# Shaping a minibinder for a Roadblock/LC7 domain protein

The starting design is a 64-residue minibinder built from a helix and four strands. Its target is a bacterial Roadblock/LC7 domain-containing protein, against which it has no confidently predicted position. All structures and effects described here come from computer prediction, not from measurement.

Target sequence: MTGTDLFSQYLPQIKGVDGFLVLRNDGHILAQNIEQAEKLASLSALSGINAQSIQKTMGFMPFRHLVFAREHNRSLIVFTLDKFYVGILAKTGFNLSDIIDNVYKFLFKIKIKKISDHSPKEEE

Starting binder sequence: NELRRLFRDLFRLFPDEDDADEWEVESSYDPEAGTLTVTYRKDGNTTTLVAQQKDGGLYIREKR

The predicted pose of the binder on its target:
């Protein structure tokens, strides 16, 4: 019921996370801790939309996150869920794969906690 | 800053239909390298993005 509160509690705890935002797929900000979140929210939502279009047009394998990697600046990682986008602003100097893995572990825990119906899907 | 500029340019390439015909978009896929390159052009301005899949994600960077 307070799923957005869980994001606010756990995402900032991940080592290397400088900020986060959670968007509904229509662009509404559900949770965030970033100054000037409107700009990052727009970037995260449009990144998710463009990536989905590119994936379908080019026939890429499905993917659940995008990484906008910058050499001398913070990276933006956008996770595309069925009904949400989760944006992560990653500190420089941290391993992005570790951050991504920790975010997925958290997302998986939320998915399990919300399984109240019988017979959920077991894989990915 | 550079991230904002990149996304601002990307937003311009997918505007309302009124502006869509003013942009030239080229893409190429290199199956050996596994990379998609997308180039957006308007009035002498060029933006190139390189996208590569790995580890279940899409990694996107601006080509210099």
């Amino acid at each position: 019921m307070t799923g957005t509160d869980l994001f606010s509690q756990y995402l900032p705890q991940i080592k290397g996370v400088d900020g986060f935002l959670v968007l509904r797929n229509d662009g509404h900000i559900l949770a965030q801790n970033i100054e000037q979140a409107e700009k990052l929210a727009s970037l995260s939502a449009l990144s998710g939309i463009n990536a989905q279009s590119i994936q379908k047009t080019m026939g890429f394998m499905p993917f659940r996150h995008l990484v906008f990697a910058r050499e001398h600046n913070r990276s933006l990682i956008v996770f595309t869920l069925d009904k949400f986008y989760v944006g992560i602003l990653a500190k420089t100097g941290f391993n992005l794969s570790d951050i991504i893995d920790n975010v997925y572990k958290f997302l998986f825990k939320i998915k399990i906690k919300k399984i109240s119906d019988h017979s959920p899907k077991e894989e990915e | 800053n550079e991230l904002r500029r990149l996304f601002r340019d990307l937003f311009r390439l997918f505007p309302d239909e009124d502006d869509a015909d003013e942009w030239e978009v080229e893409s190429s896929y290199d199956p050996e390298a596994g990379t998609l390159t997308v180039t957006y052009r308007k009035d002498g301005n060029t933006t190139t993005l390189v996208a590569q899949q790995k580890d279940g994600g899409l990694y996107i960077r601006e080509k210099r």

Each mutant is made from, and compared with, the working design, meaning the best one so far.

## Glu2Met and Gln53Asn

Binder Glu2 is in the helix and Gln53 in the third strand; neither has reliable contacts to begin with. Together, the substitutions likely favor complex formation, and the mutant becomes the working design.

The binder now settles into a defined position. Met2 rests on target Ser53, while Asn53 lies against target Phe60 and Met61 and hydrogen-bonds to the Met61 backbone. Either substitution could be responsible.

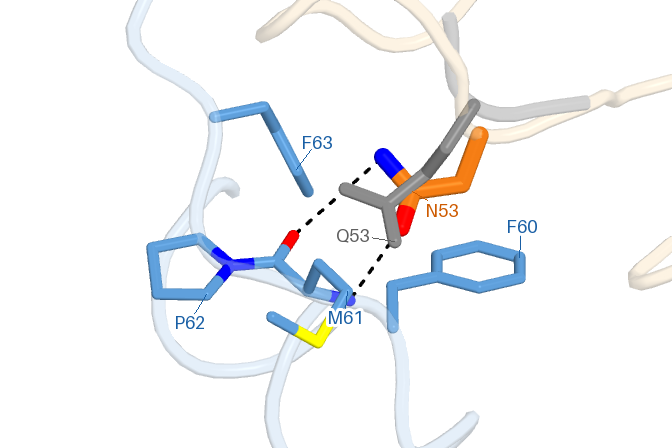
Gln53Asn beside target Phe60, Met61, Pro62 and Phe63, with the old side chain gray, the new one orange and target residues blue. These views use one predicted model apiece and draw its polar contacts as dashes; only those that persist from model to model count as bonds in the text.

## Asn53Glu and Ile60Leu

Binder Asn53 holds the target's Met61 backbone. Binder Ile60, in the fourth strand, packs against target Phe68 and forms backbone hydrogen bonds with Val67 and Ala69. With both replaced, binding is expected to fall sharply.

The mutant has no dependable placement and is dropped. Glutamate lacks asparagine's side-chain hydrogen-bond donor, and leucine favors strands less than isoleucine does, so both are suspects.

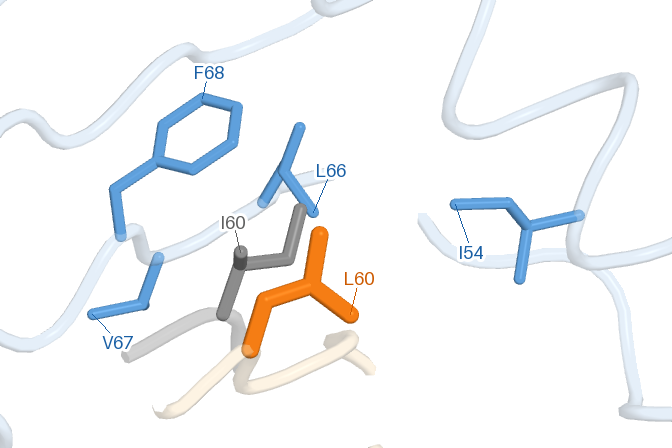
Ile60Leu near target Ile54, Leu66, Val67 and Phe68.

## Gly57Ser and Ile60Leu

Binder Gly57 grazes target Phe63 and His65, and Ile60 pairs with the target's strand. This mutant is predicted to bind far worse.

Again no clear binding arrangement emerges. Serine may crowd a spot suited to glycine, although Ile60Leu could also explain the loss.

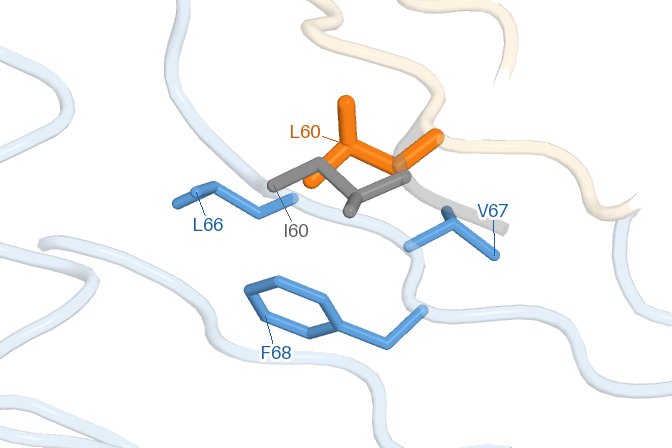
Ile60Leu with target Leu66, Val67 and Phe68.

## Asn53His and Tyr59Leu

Binder Asn53 sits against target Phe60 and Met61. Binder Tyr59, in the fourth strand, covers target Val67 and hydrogen-bonds to His65. Modeling suggests that the mutant loses affinity.

His53 preserves asparagine's contacts and adds target Phe63. Leu59 still meets Val67 but cannot bond to His65, and binder Gly56 also loses its bond to that histidine. Removing the aromatic ring may be the cost, though its effect is not isolated.

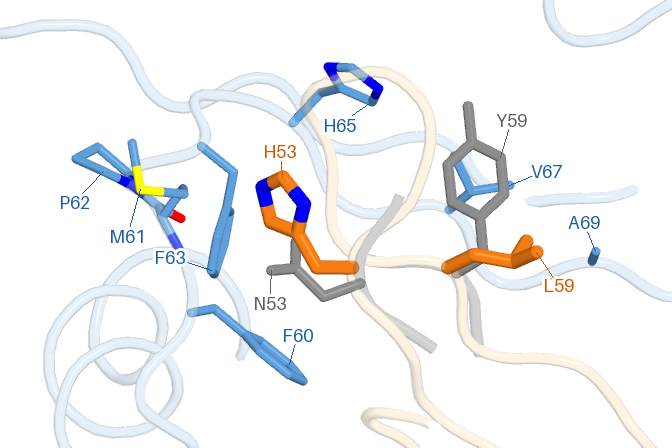
Asn53His and Tyr59Leu among target Phe60, Met61, Phe63, His65 and Val67.

## Leu10Ile

Binder Leu10 reaches from the helix to target Phe68. Isoleucine here likely leaves complex formation unaffected, so leucine stays.

Ile10 touches both Phe68 and Leu43 of the target. This hydrophobic patch seems to accept either isomer.

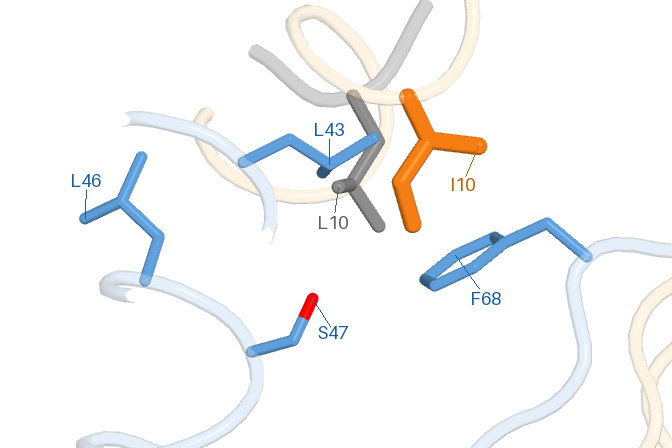
Leu10Ile facing target Leu43, Leu46, Ser47 and Phe68.

## Leu3Phe and Arg61Glu

Binder Leu3, early in the helix, contacts target Ile54 and Met58, while Arg61 in the fourth strand only brushes target Ala69. Binding is expected to stay about level, and neither substitution is kept.

Phe3 trades Ile54 for target Thr57, and Glu61 rests on Ala69. Both sites appear tolerant, unless opposing effects cancel.

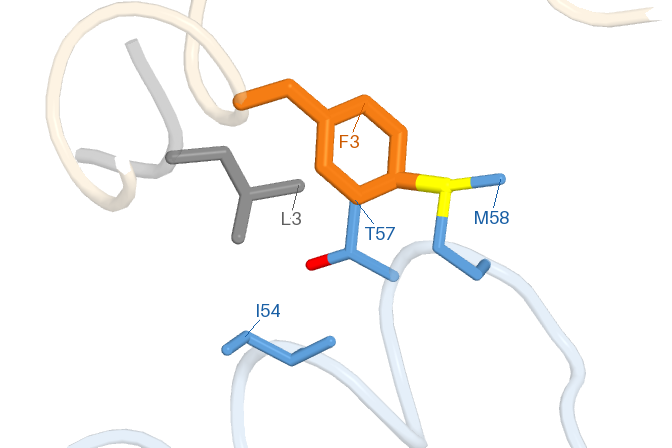
Leu3Phe against target Ile54, Thr57 and Met58.

## Asn53Glu and Gly57Ser

Binder Asn53 bonds to the target's Met61 backbone, and Gly57 skims target Phe63 and His65. The predicted result is much weaker binding.

The model cannot place this mutant reliably. Every pairing of Asn53Glu, Gly57Ser and Ile60Leu has now fared badly, so no single one accounts for all three losses.

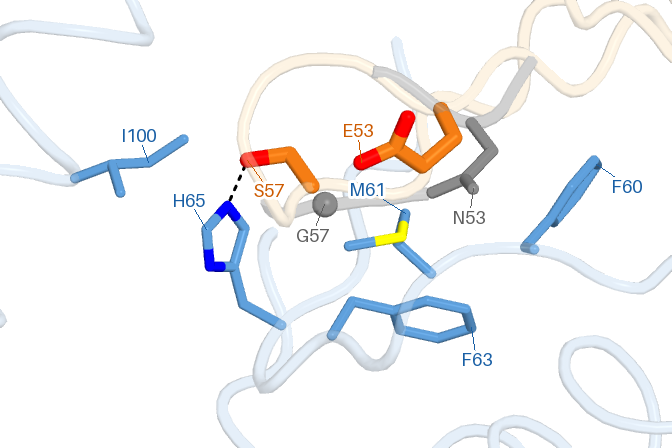
Asn53Glu and Gly57Ser near target Phe60, Met61, Phe63 and His65.

## Leu58Met and Tyr59Val

Binder Leu58 nestles among target Phe60, Phe63 and Leu66, its backbone paired with His65 and Val67. Its neighbor Tyr59 contacts those last two residues. Modeling suggests a large loss of affinity.

The complex no longer has a well-defined arrangement. Flexible methionine may fill the hydrophobic cluster less snugly, and valine offers much less surface than tyrosine.

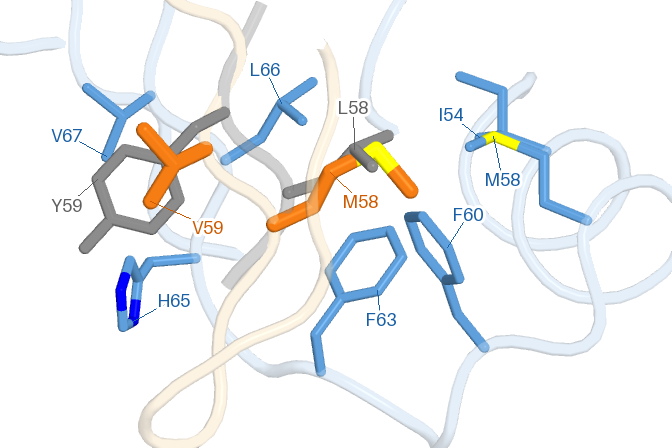
Leu58Met and Tyr59Val with target Phe60, Phe63, His65, Leu66 and Val67.

## Tyr29Leu and Gly34Gln

Binder Tyr29, in the first strand, lies on target Met58 and Phe60 and hydrogen-bonds to the Met58 backbone. Binder Gly34, in the second strand, hardly reaches Phe60. The pair likely favors complex formation, and both enter the working design.

Leu29 keeps the packing without the hydrogen bond. Gln34 lies along target Phe60 and Met61 and bonds to the Met61 backbone, while binder Asn53 shifts its packing from Met61 to Phe63. Fuller coverage of this target loop plausibly explains the gain.

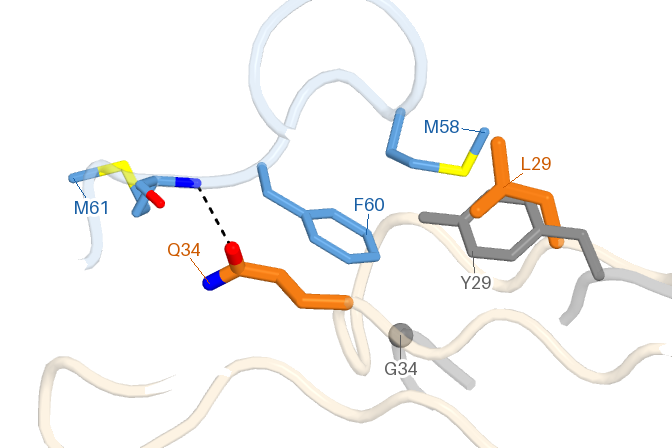
Tyr29Leu and Gly34Gln around target Met58, Phe60 and Met61.

## Leu6Ile

Binder Leu6, in the helix, currently touches target Leu46. With isoleucine, binding is expected to remain about the same, and leucine is retained.

Ile6 contacts target Ile54 instead, apparently an even exchange of hydrophobic partners.

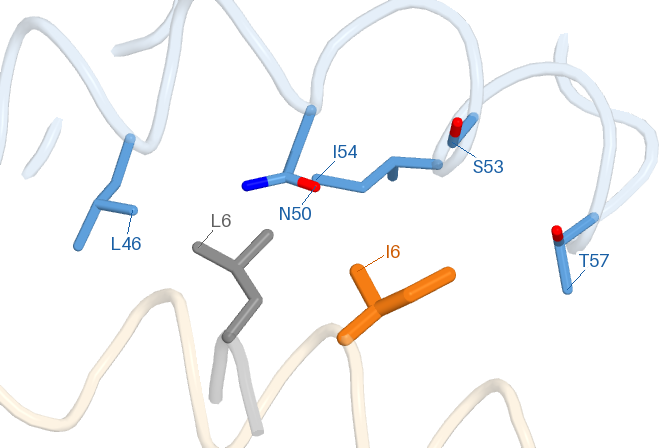
Leu6Ile alongside target Leu46, Asn50, Ser53, Ile54 and Thr57.

## Tyr59Phe

In the present working design, binder Tyr59 packs on target Val67 without a steady bond to His65. The phenylalanine mutant is predicted to bind about equally well and is not adopted.

Phe59 keeps the Val67 contact. Because only the hydroxyl is removed, that group appears dispensable here.

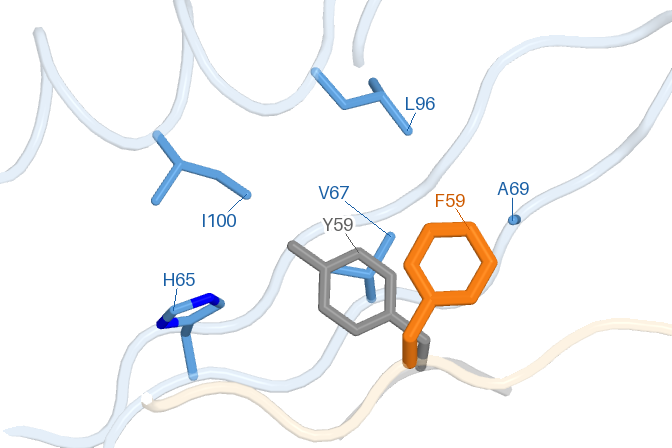
Tyr59Phe near target His65, Val67, Ala69, Leu96 and Ile100.

## Asp55Asn and Leu58Ile

Binder Asp55, in a loop, makes glancing contact with target His65. Binder Leu58 sits among target Phe60, Phe63 and Leu66. Modeling suggests that the mutant loses a great deal of affinity.

Both new residues keep the old contacts, but binder Leu29, Gln34 and Asn53 each lose packing on the target's loop from Phe60 to Phe63. Isoleucine's branching close to the backbone may displace that loop, although the lost charge at position 55 could also matter.

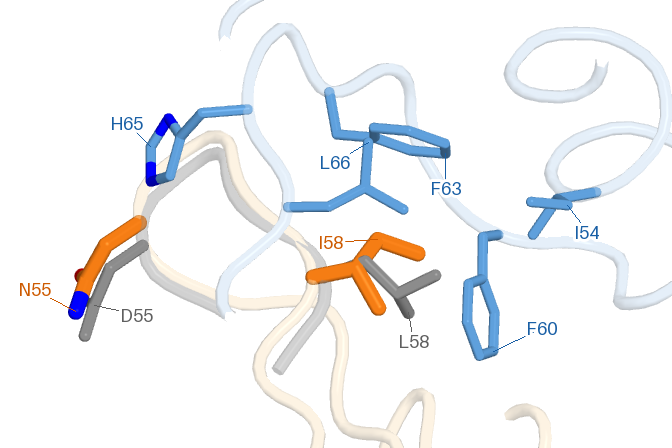
Leu58Ile and Asp55Asn with target Ile54, Phe60, Phe63, His65 and Leu66.

## Pro15Phe and Tyr59Trp

Binder Pro15, at the end of the helix, has no lasting target contact, and Tyr59 packs only on target Val67. These substitutions likely favor complex formation strongly, and both are carried forward.

Trp59 spans Val67 and the target's helical Leu96 and Ile100. Binder Leu6 and Asp9 also gain contact with target Asn50, Asp9 through a hydrogen bond. The larger ring is an appealing explanation, since it covers more hydrophobic surface. Phe15 stays clear of the target but might help indirectly by altering the helix end.

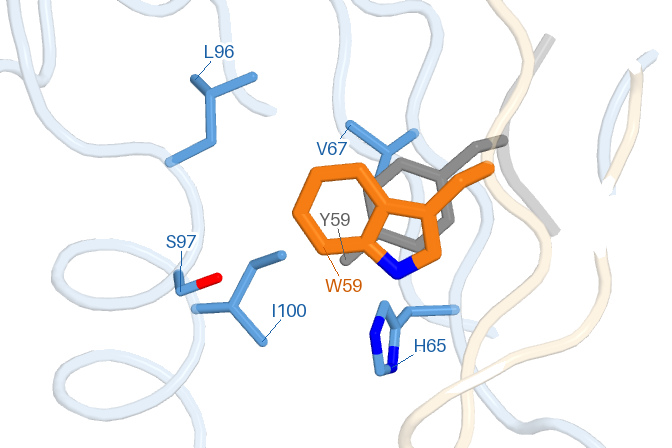
Tyr59Trp against target His65, Val67, Leu96, Ser97 and Ile100.

## Asp18Leu

Binder Asp18 lies in the loop after the helix, without a persistent target partner. With leucine, binding is expected to decrease.

Leu18 finds no partner either. Binder Asp9 loses target Asn50 and Leu13 loses target Leu46, though Leu10 gains Phe68. Local contacts do not explain the result; perhaps the loop helps position the helix.

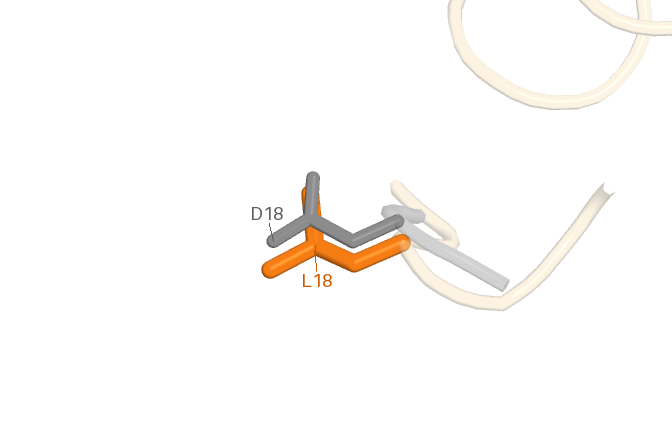
Asp18Leu, with no target residue close enough to be drawn.

## Gly57Ala and Arg64Ala

Binder Gly57 lightly touches target Phe63 and His65, while the binder's terminal Arg64 makes no consistent contact. This mutant is predicted to bind less well.

Ala57 presses on His65, and Ala64 remains free. Hydrogen bonds from binder Gly56 to target His65 and binder Leu13 to target Arg70 disappear. As with serine, a side chain at position 57 may be intrusive, but neither replacement is tested alone.

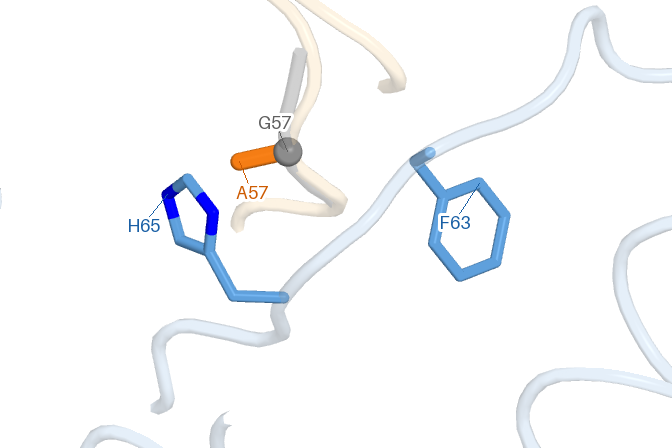
Gly57Ala beside target Phe63 and His65.

## Leu13Val and Gln34Glu

Binder Leu13, in the helix, contacts target Leu43, Leu46, Ser47 and Phe68 and makes a backbone hydrogen bond to Arg70. Binder Gln34 holds target Phe60 and Met61. Modeling suggests reduced affinity.

Glu34 keeps glutamine's contacts, whereas Val13 reaches only Leu43. Binder Asp9 also loses target Asn50, and Phe14 loses target Ala69. Valine is probably too short for this patch, though the new charge may contribute.

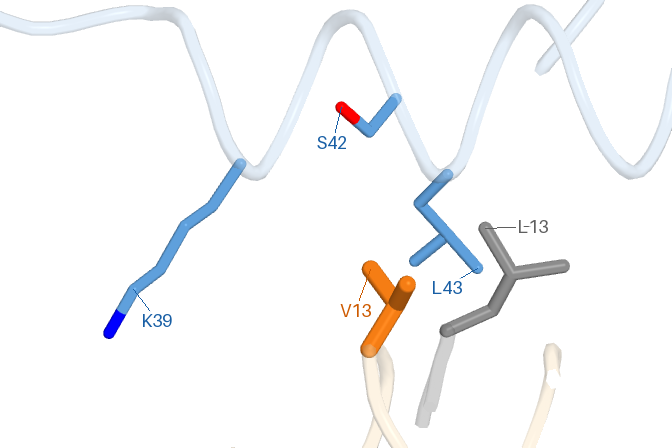
Leu13Val near target Lys39, Ser42 and Leu43, with the old binder overlaid on the new pose.

## Asp9Pro

Binder Asp9 lies against target Leu46 and Asn50 and hydrogen-bonds to the latter. Proline here likely disfavors complex formation.

Pro9 retains only Leu46, and binder Leu3 and Leu13 lose some packing too. Proline cannot replace the polar interaction and, lacking a backbone NH, probably distorts the helix.

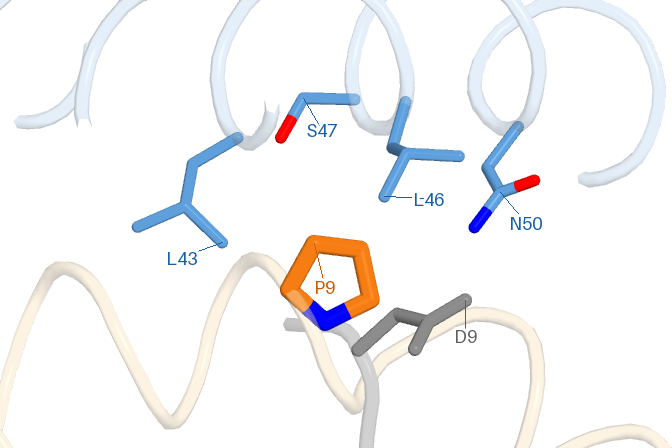
Asp9Pro facing target Leu43, Leu46, Ser47 and Asn50.

## Leu6Ile with Phe15 and Trp59 present

Binder Leu6 now touches target Asn50 and Ile54. With isoleucine, binding is expected to increase, and the substitution is kept.

Ile6 fits against target Ser53, Ile54 and Thr57. The same substitution was neutral before Pro15Phe and Tyr59Trp, which suggests that its value depends on how the helix is seated.

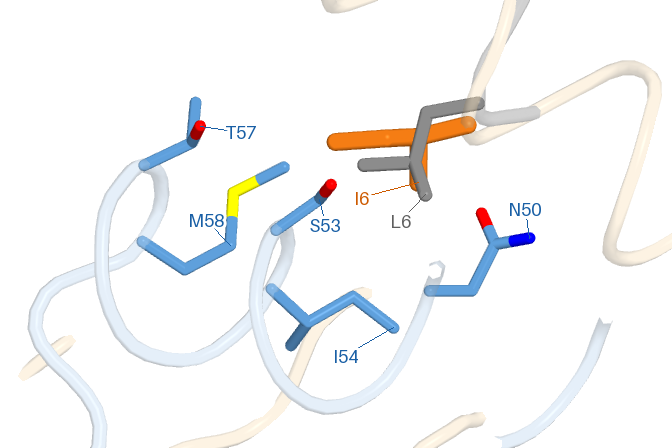
Leu6Ile against target Asn50, Ser53, Ile54, Thr57 and Met58.

## The resulting design

The best design carries Glu2Met, Leu6Ile, Pro15Phe, Tyr29Leu, Gly34Gln, Gln53Asn and Tyr59Trp. It has a confidently modeled interface and is predicted to bind far better than the starting design.

Final binder sequence: NMLRRIFRDLFRLFFDEDDADEWEVESSLDPEAQTLTVTYRKDGNTTTLVAQNKDGGLWIREKR

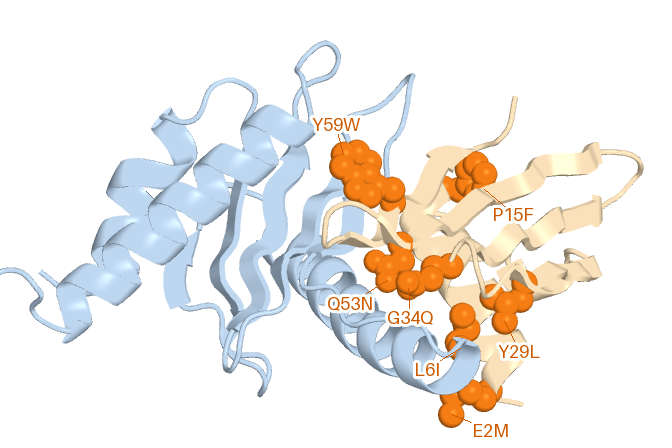
The final complex, with the target pale blue, the binder pale orange and side chains that differ from the start as orange spheres.

## What this target wants

The predictions favor a binder strand paired, backbone to backbone, with the target from His65 to Ala69. That strand does best with Gly57, Leu58 in the hydrophobic cluster around target Phe60, Phe63 and Leu66, a broad Trp59 reaching target Val67, Leu96 and Ile100, and Ile60 on target Phe68.

At the target's loop, the favored combination is hydrophobic binder Leu29 and Leu36 by target Met58, with the amides Gln34 and Asn53 bonding to the target's Met61 backbone.

Along the binder helix, the predictions favor hydrophobic Leu3, Ile6, Leu13 and Phe14, covering the target's helix and Phe68. Polar partners complete this face: binder Asp9 hydrogen-bonds to target Asn50, and the loop residue Asp16 forms a salt bridge with target Lys39.

The clearest things to avoid in the binder are proline at position 9 and leucine at 18, each unfavorable on its own. Paired substitutions also argue, less directly, against shortening Leu13, placing glutamate at 53, adding a side chain at 57, reshaping Leu58 or Ile60, and losing the aromatic ring at 59.